The binder covers a patch of β-strands and neighbouring loops on its target, a DUF3168 domain-containing protein from Betaproteobacteria. The strands expose valines, phenylalanines and acidic side chains, and the loops offer a similar mix. The binder is a nanobody, and all three of its CDR loops reach this surface. Every structure and binding outcome here is a prediction, not a measurement.

Target: MTIGTTVTTALAAVLANSWAVELPPEPTFPAIVFEIDSTPESDWVLGGGYTQHVITVVTFAYTKTELSTYKAAIQTAMEAITGFITEEESGDASFEELPGVYAYFQNFRIRTTT

Starting nanobody: QVQLQESGGGLVQAGGSLRLSCAASGTISPGYRMGWYRQAPGKERELVASISYYGSTRYADSVKGRFTISRDNAKNTVYLQMNSLKPEDTAVYYCAVGYFFSFDSPGLVDYWGQGTQVTVSS

Predicted starting complex, target first:
Amino acid sequence: MTIGTTVTTALAAVLANSWAVELPPEPTFPAIVFEIDSTPESDWVLGGGYTQHVITVVTFAYTKTELSTYKAAIQTAMEAITGFITEEESGDASFEELPGVYAYFQNFRIRTTT
Amino acid sequence: QVQLQESGGGLVQAGGSLRLSCAASGTISPGYRMGWYRQAPGKERELVASISYYGSTRYADSVKGRFTISRDNAKNTVYLQMNSLKPEDTAVYYCAVGYFFSFDSPGLVDYWGQGTQVTVSS
């Protein structure tokens, strides 16, 4: 099972309208979009069997109350993934092409064996 | 507001190398990718390379193995090292900044540089 499949499954359980990498044409909201940055560990200590992943999750919603609900659910879902290390940066995002929509990004660090 | 300042373009012989730089003003959100597009005369603007805040890179097939993108987050600067240049690489190169979910669609890129000309003579 790949990290991509694991993250897709976890986020779809929070909100079915979740997408890898890009939003679809004419997206509907609320929505989640995510990207995974994977780096094999520098491994002079660990022997090369691990990969670090940073998952960037962006949530879009029409209200801040709704956004707050998804932020909390996403954090819980990501923390339950085997290999979860920490949440890193998070904050408000703005995307001028979608006026009237609030956005928030969350970054999660997860380590896998392979 | 983010402003992009490009440098490093010029004229070079085929087989040569150039290094492009793009410095961004202000703070770049960790959700942004930075990268380069290019546009040859009579052609549409095409993605060349991009890099995430965390260092994950993507390249167009036509430049893989010859171009290397890198990023210095402390300086808000992205670099494109272009080796083994070909006449087909001749274009105006544009620095681009946008969120990962919109970066591959040029109409949705948040910020563009003014462009720097790269000309590769045979």

Numbering runs sequentially along each chain rather than by an antibody scheme. Each step mutates the running best, initially the starting nanobody.

## Step 1: Tyr54→Ile/Ser56→Leu/Phe100→Ser

In CDR2, Tyr54 lies against the target's Asp37, Val54 and Asn107 and hydrogen-bonds to Glu89, while Ser56 bonds to Asp37. In CDR3, Phe100 covers target Val21, Val33, Phe34, Glu35, Thr56 and Val58. The predicted effect on binding is strongly negative. The variant cannot be placed reliably; lost hydrogen bonds and lost aromatic surface may both contribute.

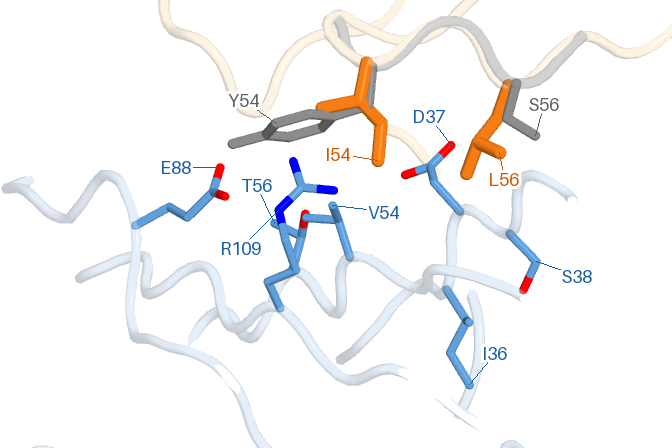
Tyr54→Ile/Ser56→Leu, laid onto the earlier pose near target Asp37 and Val54, with old side chains gray, new ones orange and target residues blue. Dashes in these pictures mark polar contacts in a single prediction; the description keeps to bonds found in a majority of the models.

## Step 2: Gly31→Leu

Gly31, in CDR1, has no lasting contact with the target. This change increases the binder's predicted affinity and is carried forward. Leucine reaches target Val58, Phe95 and Phe105, probably burying hydrophobic surface that glycine leaves uncovered.

Elsewhere in the binder, Tyr54 gains a hydrogen bond to target Asn107, and Phe101 meets target Leu23, forming a backbone-to-backbone hydrogen bond. Pro30 loses its packing, and Arg58 its salt bridge to target Glu35.

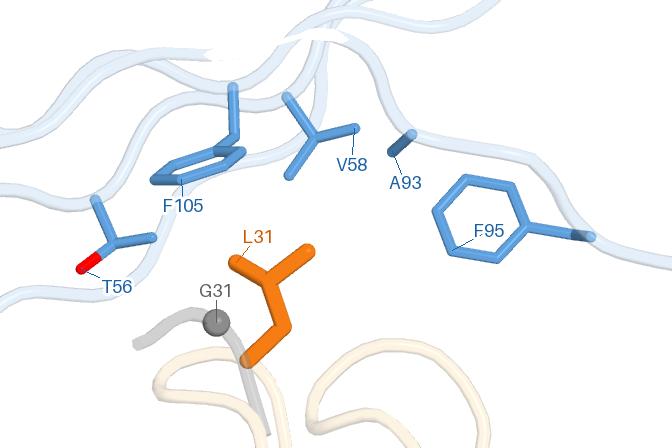
Gly31→Leu beside target Val58, Phe95 and Phe105.

## Step 3: Phe101→Leu/Asp110→Gly

In CDR3, Phe101 rests on target Leu23, Val33, Phe60 and Phe95, and Asp110 sits near the like-charged Glu97. In this model, the mutations leave the binder much worse at binding. No dependable pose emerges. Leucine may underfill the ring's site, or glycine may loosen the loop.

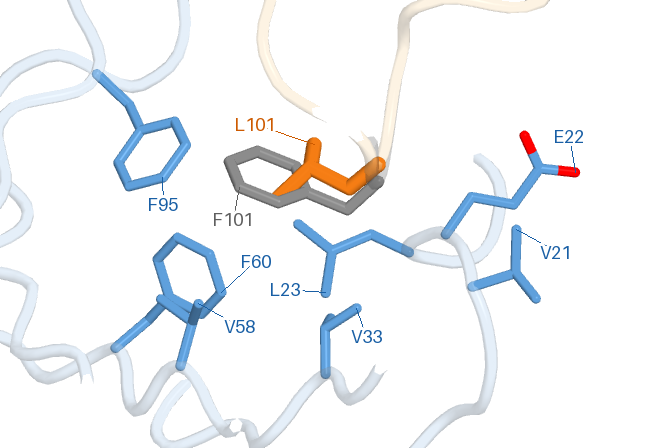
Phe101→Leu among target Leu23, Val33, Phe60 and Phe95.

## Step 4: Pro30→Phe/Ser102→Phe/Asp104→Thr

Pro30 only grazes target Glu89, Ser102 has no stable partner, and Asp104 lies against the negatively charged Glu22. Following these mutations, the target is predicted to be bound better than by the running best, and all three are kept.

Phe30 meets target Phe105, Phe102 covers Leu23, Glu97 and Leu98, and Thr104 hydrogen-bonds to Glu22. Added nonpolar contact and relief of charge repulsion are both plausible causes, but their shares cannot be separated.

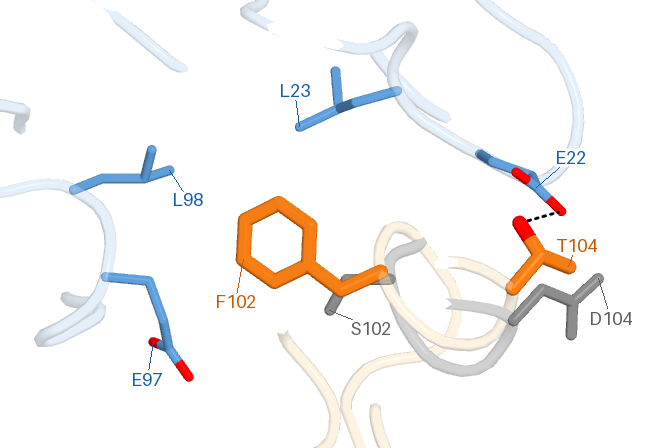
Asp104→Thr/Ser102→Phe beside target Glu22, Leu23, Glu97 and Leu98.

## Step 5: Tyr54→Pro/Phe102→Arg

Tyr54 touches target Asp37 and Val54 and bonds to Asn107; Phe102 spans Leu23, Glu97 and Leu98. With these mutations, the modelled binder holds the target far less firmly.

Pro54 retains only Asp37, Arg102 trades its packing for a salt bridge to Glu97, and Leu31 leaves target Phe95. The new charge pair apparently cannot repay the lost packing, and proline may also distort CDR2.

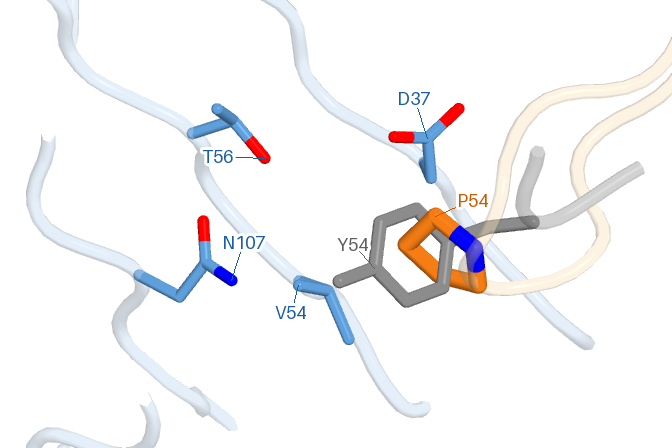
Tyr54→Pro near target Asp37, Val54 and Asn107.

## Step 6: Phe30→Ile/Ser56→Thr

Phe30 leans on target Phe105, and Ser56 contacts Asp37, with a hydrogen bond involving the backbone. The computed effect on binding is positive, and this variant becomes the running best.

Ile30 touches Glu89 as well as Phe105, and Thr56 hydrogen-bonds to Asp37. Isoleucine may fit this spot better, while threonine keeps a hydroxyl beside the acid; either could account for the gain.

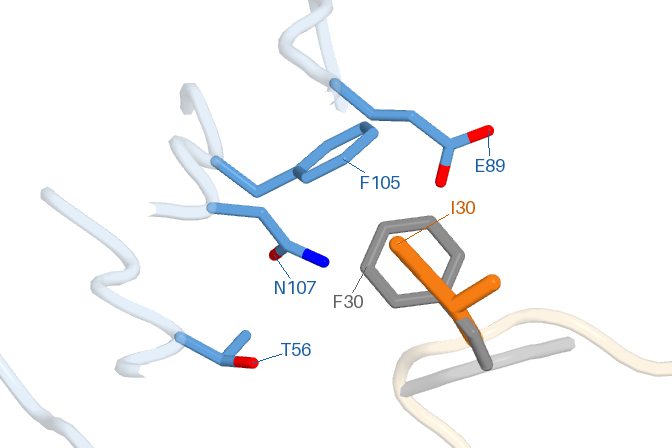
Phe30→Ile beside target Glu89 and Phe105.

## Step 7: Tyr54→Val/Thr56→Phe/Phe100→Ser

The binder's Tyr54 and Thr56 hydrogen-bond to target Asn107 and Asp37 respectively, and Phe100 covers Val21, Val33, Phe34, Glu35 and Val58. The changes sharply decrease predicted affinity. As in step 1, the pose becomes uncertain, perhaps because polar contacts in CDR2 and a ring in CDR3 disappear together.

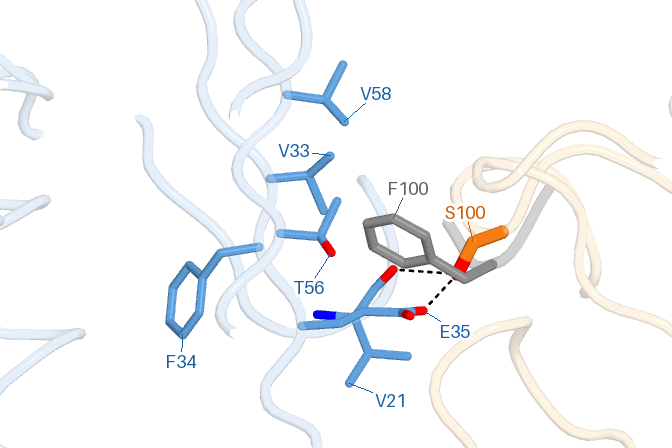
Phe100→Ser among target Val21, Val33, Phe34, Glu35 and Val58.

## Step 8: Tyr54→Arg

Here only Tyr54 changes, at its site against target Asp37, Val54 and Asn107. In this model, the binder appears about as good at binding as before, and tyrosine stays.

Arginine loses the bond to Asn107 but still lies along Asp37 and Val54. Its long side chain may substitute for the ring, suggesting that neither aromaticity nor that hydrogen bond is essential.

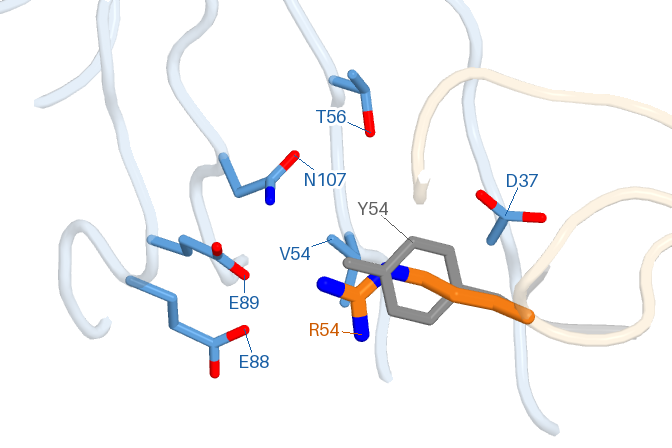
Tyr54→Arg near target Asp37, Val54 and Asn107.

## Step 9: Arg58→Phe/Phe100→Lys/Phe101→Met

Arg58, in CDR2, touches target Val21, while Phe100 and Phe101 cover the hydrophobic area around Val33. Following these mutations, the target is expected to be bound far worse than by the running best.

Phe58 finds no lasting partner. Lys100 forms salt bridges to target Glu35 and Asp37 but leaves the valines, and Met101 touches Val58 and Phe95 without the backbone bond to Leu23. Nearby, Leu31 loses target Val58, and Phe102 shifts from Leu23 to Phe95. Again, charge pairing seems a poor exchange for hydrophobic fit.

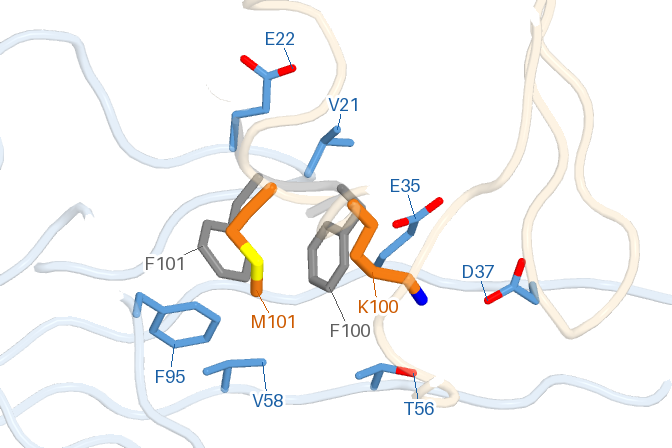
Phe101→Met/Phe100→Lys near target Glu35, Asp37, Val58 and Phe95.

## Step 10: Tyr54→Ser/Thr56→His/Phe101→Tyr

The binder's Tyr54 and Thr56 flank target Asp37, and Phe101 sits among Leu23, Val33, Phe60 and Phe95. With these mutations, the binder's predicted hold is much weaker.

Ser54 bonds to Asp37 but loses Val54 and Asn107, and His56 touches Asp37 without a hydrogen bond. Tyr101 keeps the old ring's contacts and adds Glu22, though its neighbour Phe102 loses target Glu97 and Leu98. The cost could lie in either loop.

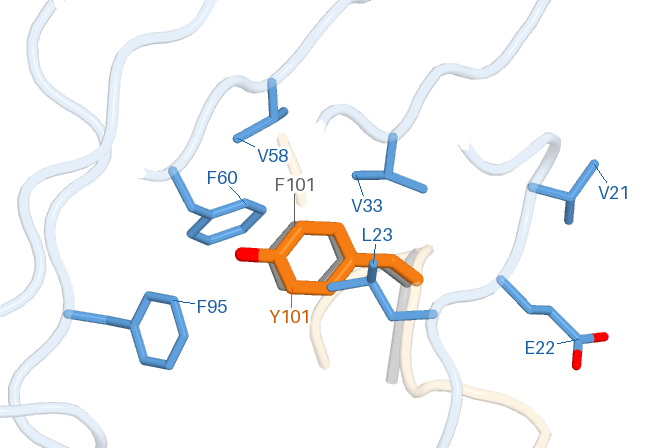
Phe101→Tyr among target Glu22, Leu23, Val33, Phe60 and Phe95.

## Step 11: Tyr99→Leu/Phe100→Gly/Phe102→Ile

These CDR3 rings have different partners: Tyr99 meets target Phe95, Phe100 the valine-rich patch, and Phe102 Leu23, Glu97 and Leu98. The modelled effect on binding is strongly negative. No reliable arrangement is found, plausibly because the smaller residues strip away much of the loop's binding surface.

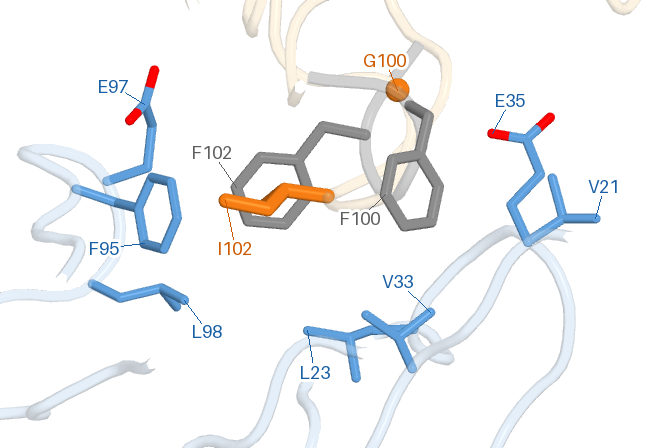
Phe100→Gly/Phe102→Ile near target Val21, Leu23, Val33 and Leu98.

## Step 12: Ser52→Ala/Thr56→Ser/Phe100→Gly

In CDR2, Ser52 and Thr56 both hydrogen-bond to target Asp37, while CDR3's Phe100 lies across the strand from Val33 to Glu35. These changes greatly reduce the binder's computed affinity.

Ala52 merely brushes Glu35 and Asp37, and Gly100 skims Val21 and Glu22. Ser56 bonds to Glu35 and Asp37, and Phe101 picks up target Glu22, but these contacts apparently cannot replace the missing ring and hydroxyl.

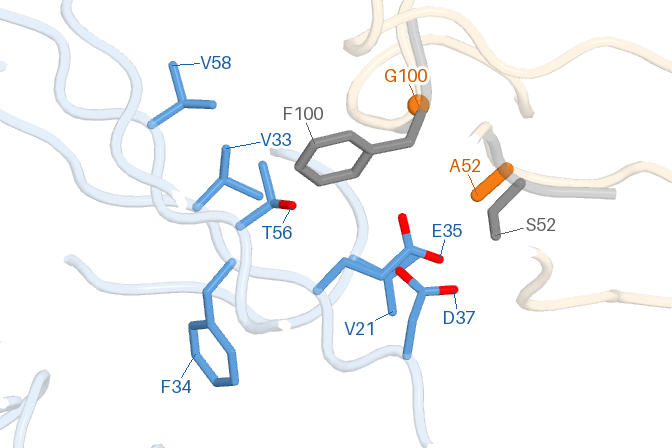
Phe100→Gly/Ser52→Ala near target Val21, Val33, Glu35 and Asp37.

## Step 13: Ile30→Ser/Leu31→Phe/Phe102→Met

Ile30 contacts target Glu89 and Phe105; Leu31 contacts Val58, Phe95 and Phe105; and Phe102 contacts Leu23, Glu97 and Leu98. In this model, the mutations leave the binder far worse at binding.

Ser30 hydrogen-bonds to Glu89 and Asn107, Phe31 trades Val58 and Phe95 for Ala93, and Met102 touches only Phe95. Tyr99 and Phe100 gain contacts with target Ser94 and Thr56 respectively, but Phe101 loses its backbone bond to Leu23. The loops seem to settle into a poorer fit, with no single mutation clearly responsible.

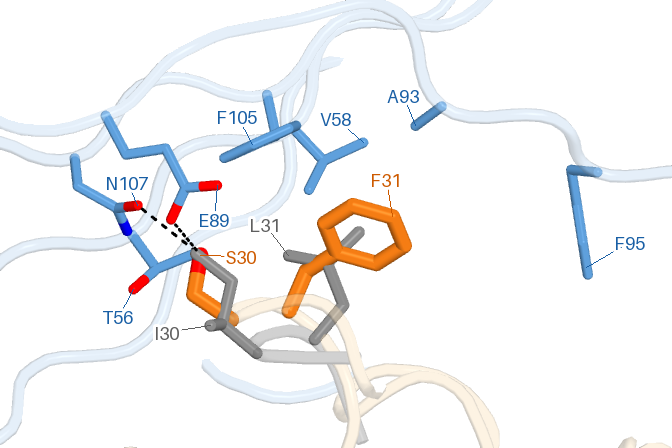
Leu31→Phe/Ile30→Ser near target Glu89, Ala93, Phe105 and Asn107.

## Step 14: Ser52→Gly/Tyr54→Pro/Phe100→Leu

Ser52 and Tyr54 engage target Asp37, and Phe100 occupies the patch around Val21, Val33 and Val58. Following these mutations, predicted binding is much poorer than for the running best. The binder's position is unresolved. Leucine may be an inadequate substitute for the ring, but glycine and proline could also disrupt CDR2.

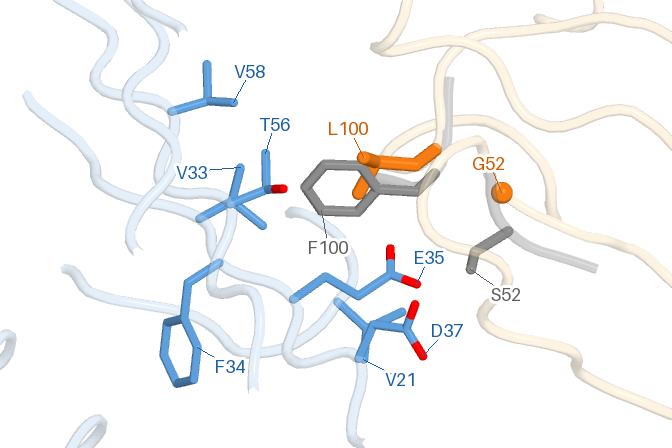
Phe100→Leu/Ser52→Gly near target Val21, Val33, Asp37 and Val58.

## Step 15: Asp110→Asn

Asp110 places a negative charge near target Glu97. With this mutation, the modelled binder holds the target about as firmly, and aspartate is retained. Asparagine replaces the repulsion with a hydrogen bond to Glu97, and the contacts do not explain why this brings no clear gain.

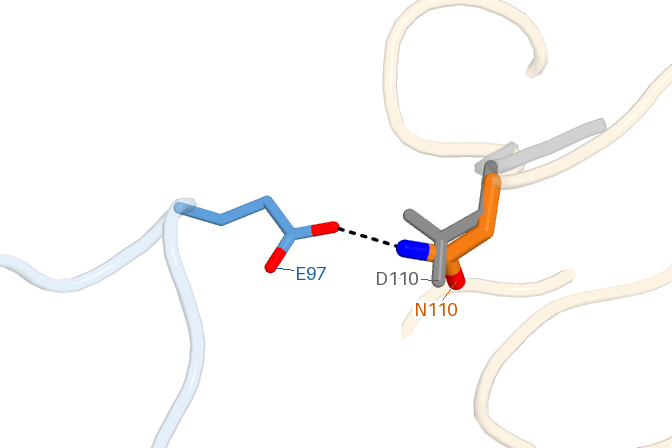
Asp110→Asn beside target Glu97.

## Step 16: Phe100→Pro

Only Phe100 changes, the residue covering target Val21, Val33, Phe34, Glu35 and Val58. The predicted effect on binding is strongly negative.

Proline makes only glancing contact with Val21, Glu22 and Glu35, and the binder's Phe102 loses target Leu23. Proline may alter the backbone too, but every variant lacking Phe100 fares much worse, suggesting that the ring itself matters.

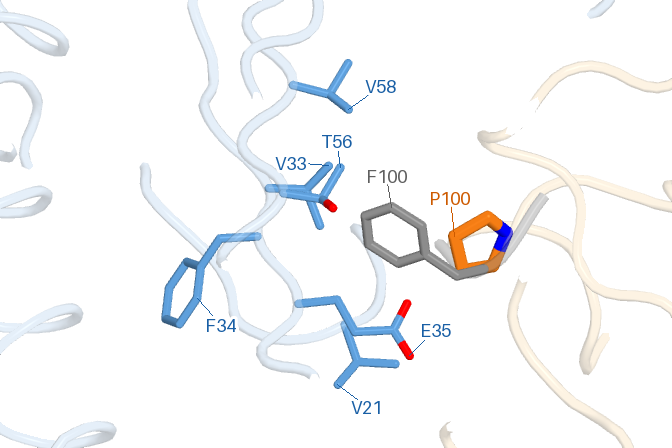
Phe100→Pro among target Val21, Val33, Phe34, Glu35 and Val58.

## What the target wants

The overall best comes from step 6 and carries Pro30→Ile/Gly31→Leu/Ser56→Thr/Ser102→Phe/Asp104→Thr. It is predicted to bind far better than the starting nanobody, with a confidently modelled interface.

Final nanobody: QVQLQESGGGLVQAGGSLRLSCAASGTISILYRMGWYRQAPGKERELVASISYYGTTRYADSVKGRFTISRDNAKNTVYLQMNSLKPEDTAVYYCAVGYFFFFTSPGLVDYWGQGTQVTVSS

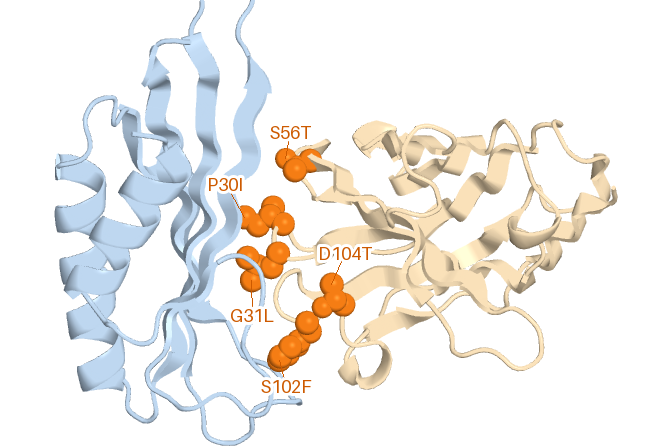
The final complex, with the target pale blue, the binder pale orange and side chains that differ from the start as orange spheres.

The predictions favor a continuous hydrophobic face built from CDR3 and CDR1. The best support is for phenylalanine at binder position 100, over the target's valines, and leucine at 31, against Val58, Phe95 and Phe105. Phenylalanines at 101 and 102, meeting target Leu23, and isoleucine at 30 extend that face, although these positions are only varied alongside others.

At the acidic rim, the favored design has small hydroxyl side chains: binder Ser52 and Thr56 for target Asp37, and Thr104 for Glu22. The binder's Arg33, never varied, pairs with target Glu35. Position 54 accepts tyrosine or arginine, both long enough to reach target Val54, and position 110 accepts aspartate or asparagine.

The predictions argue against shrinking the CDR3 rings, shortening residue 54 or exchanging hydrophobic contact for salt bridges, though most of that evidence comes from combined mutations. On this surface, new polar contacts appear unable to make up for lost packing.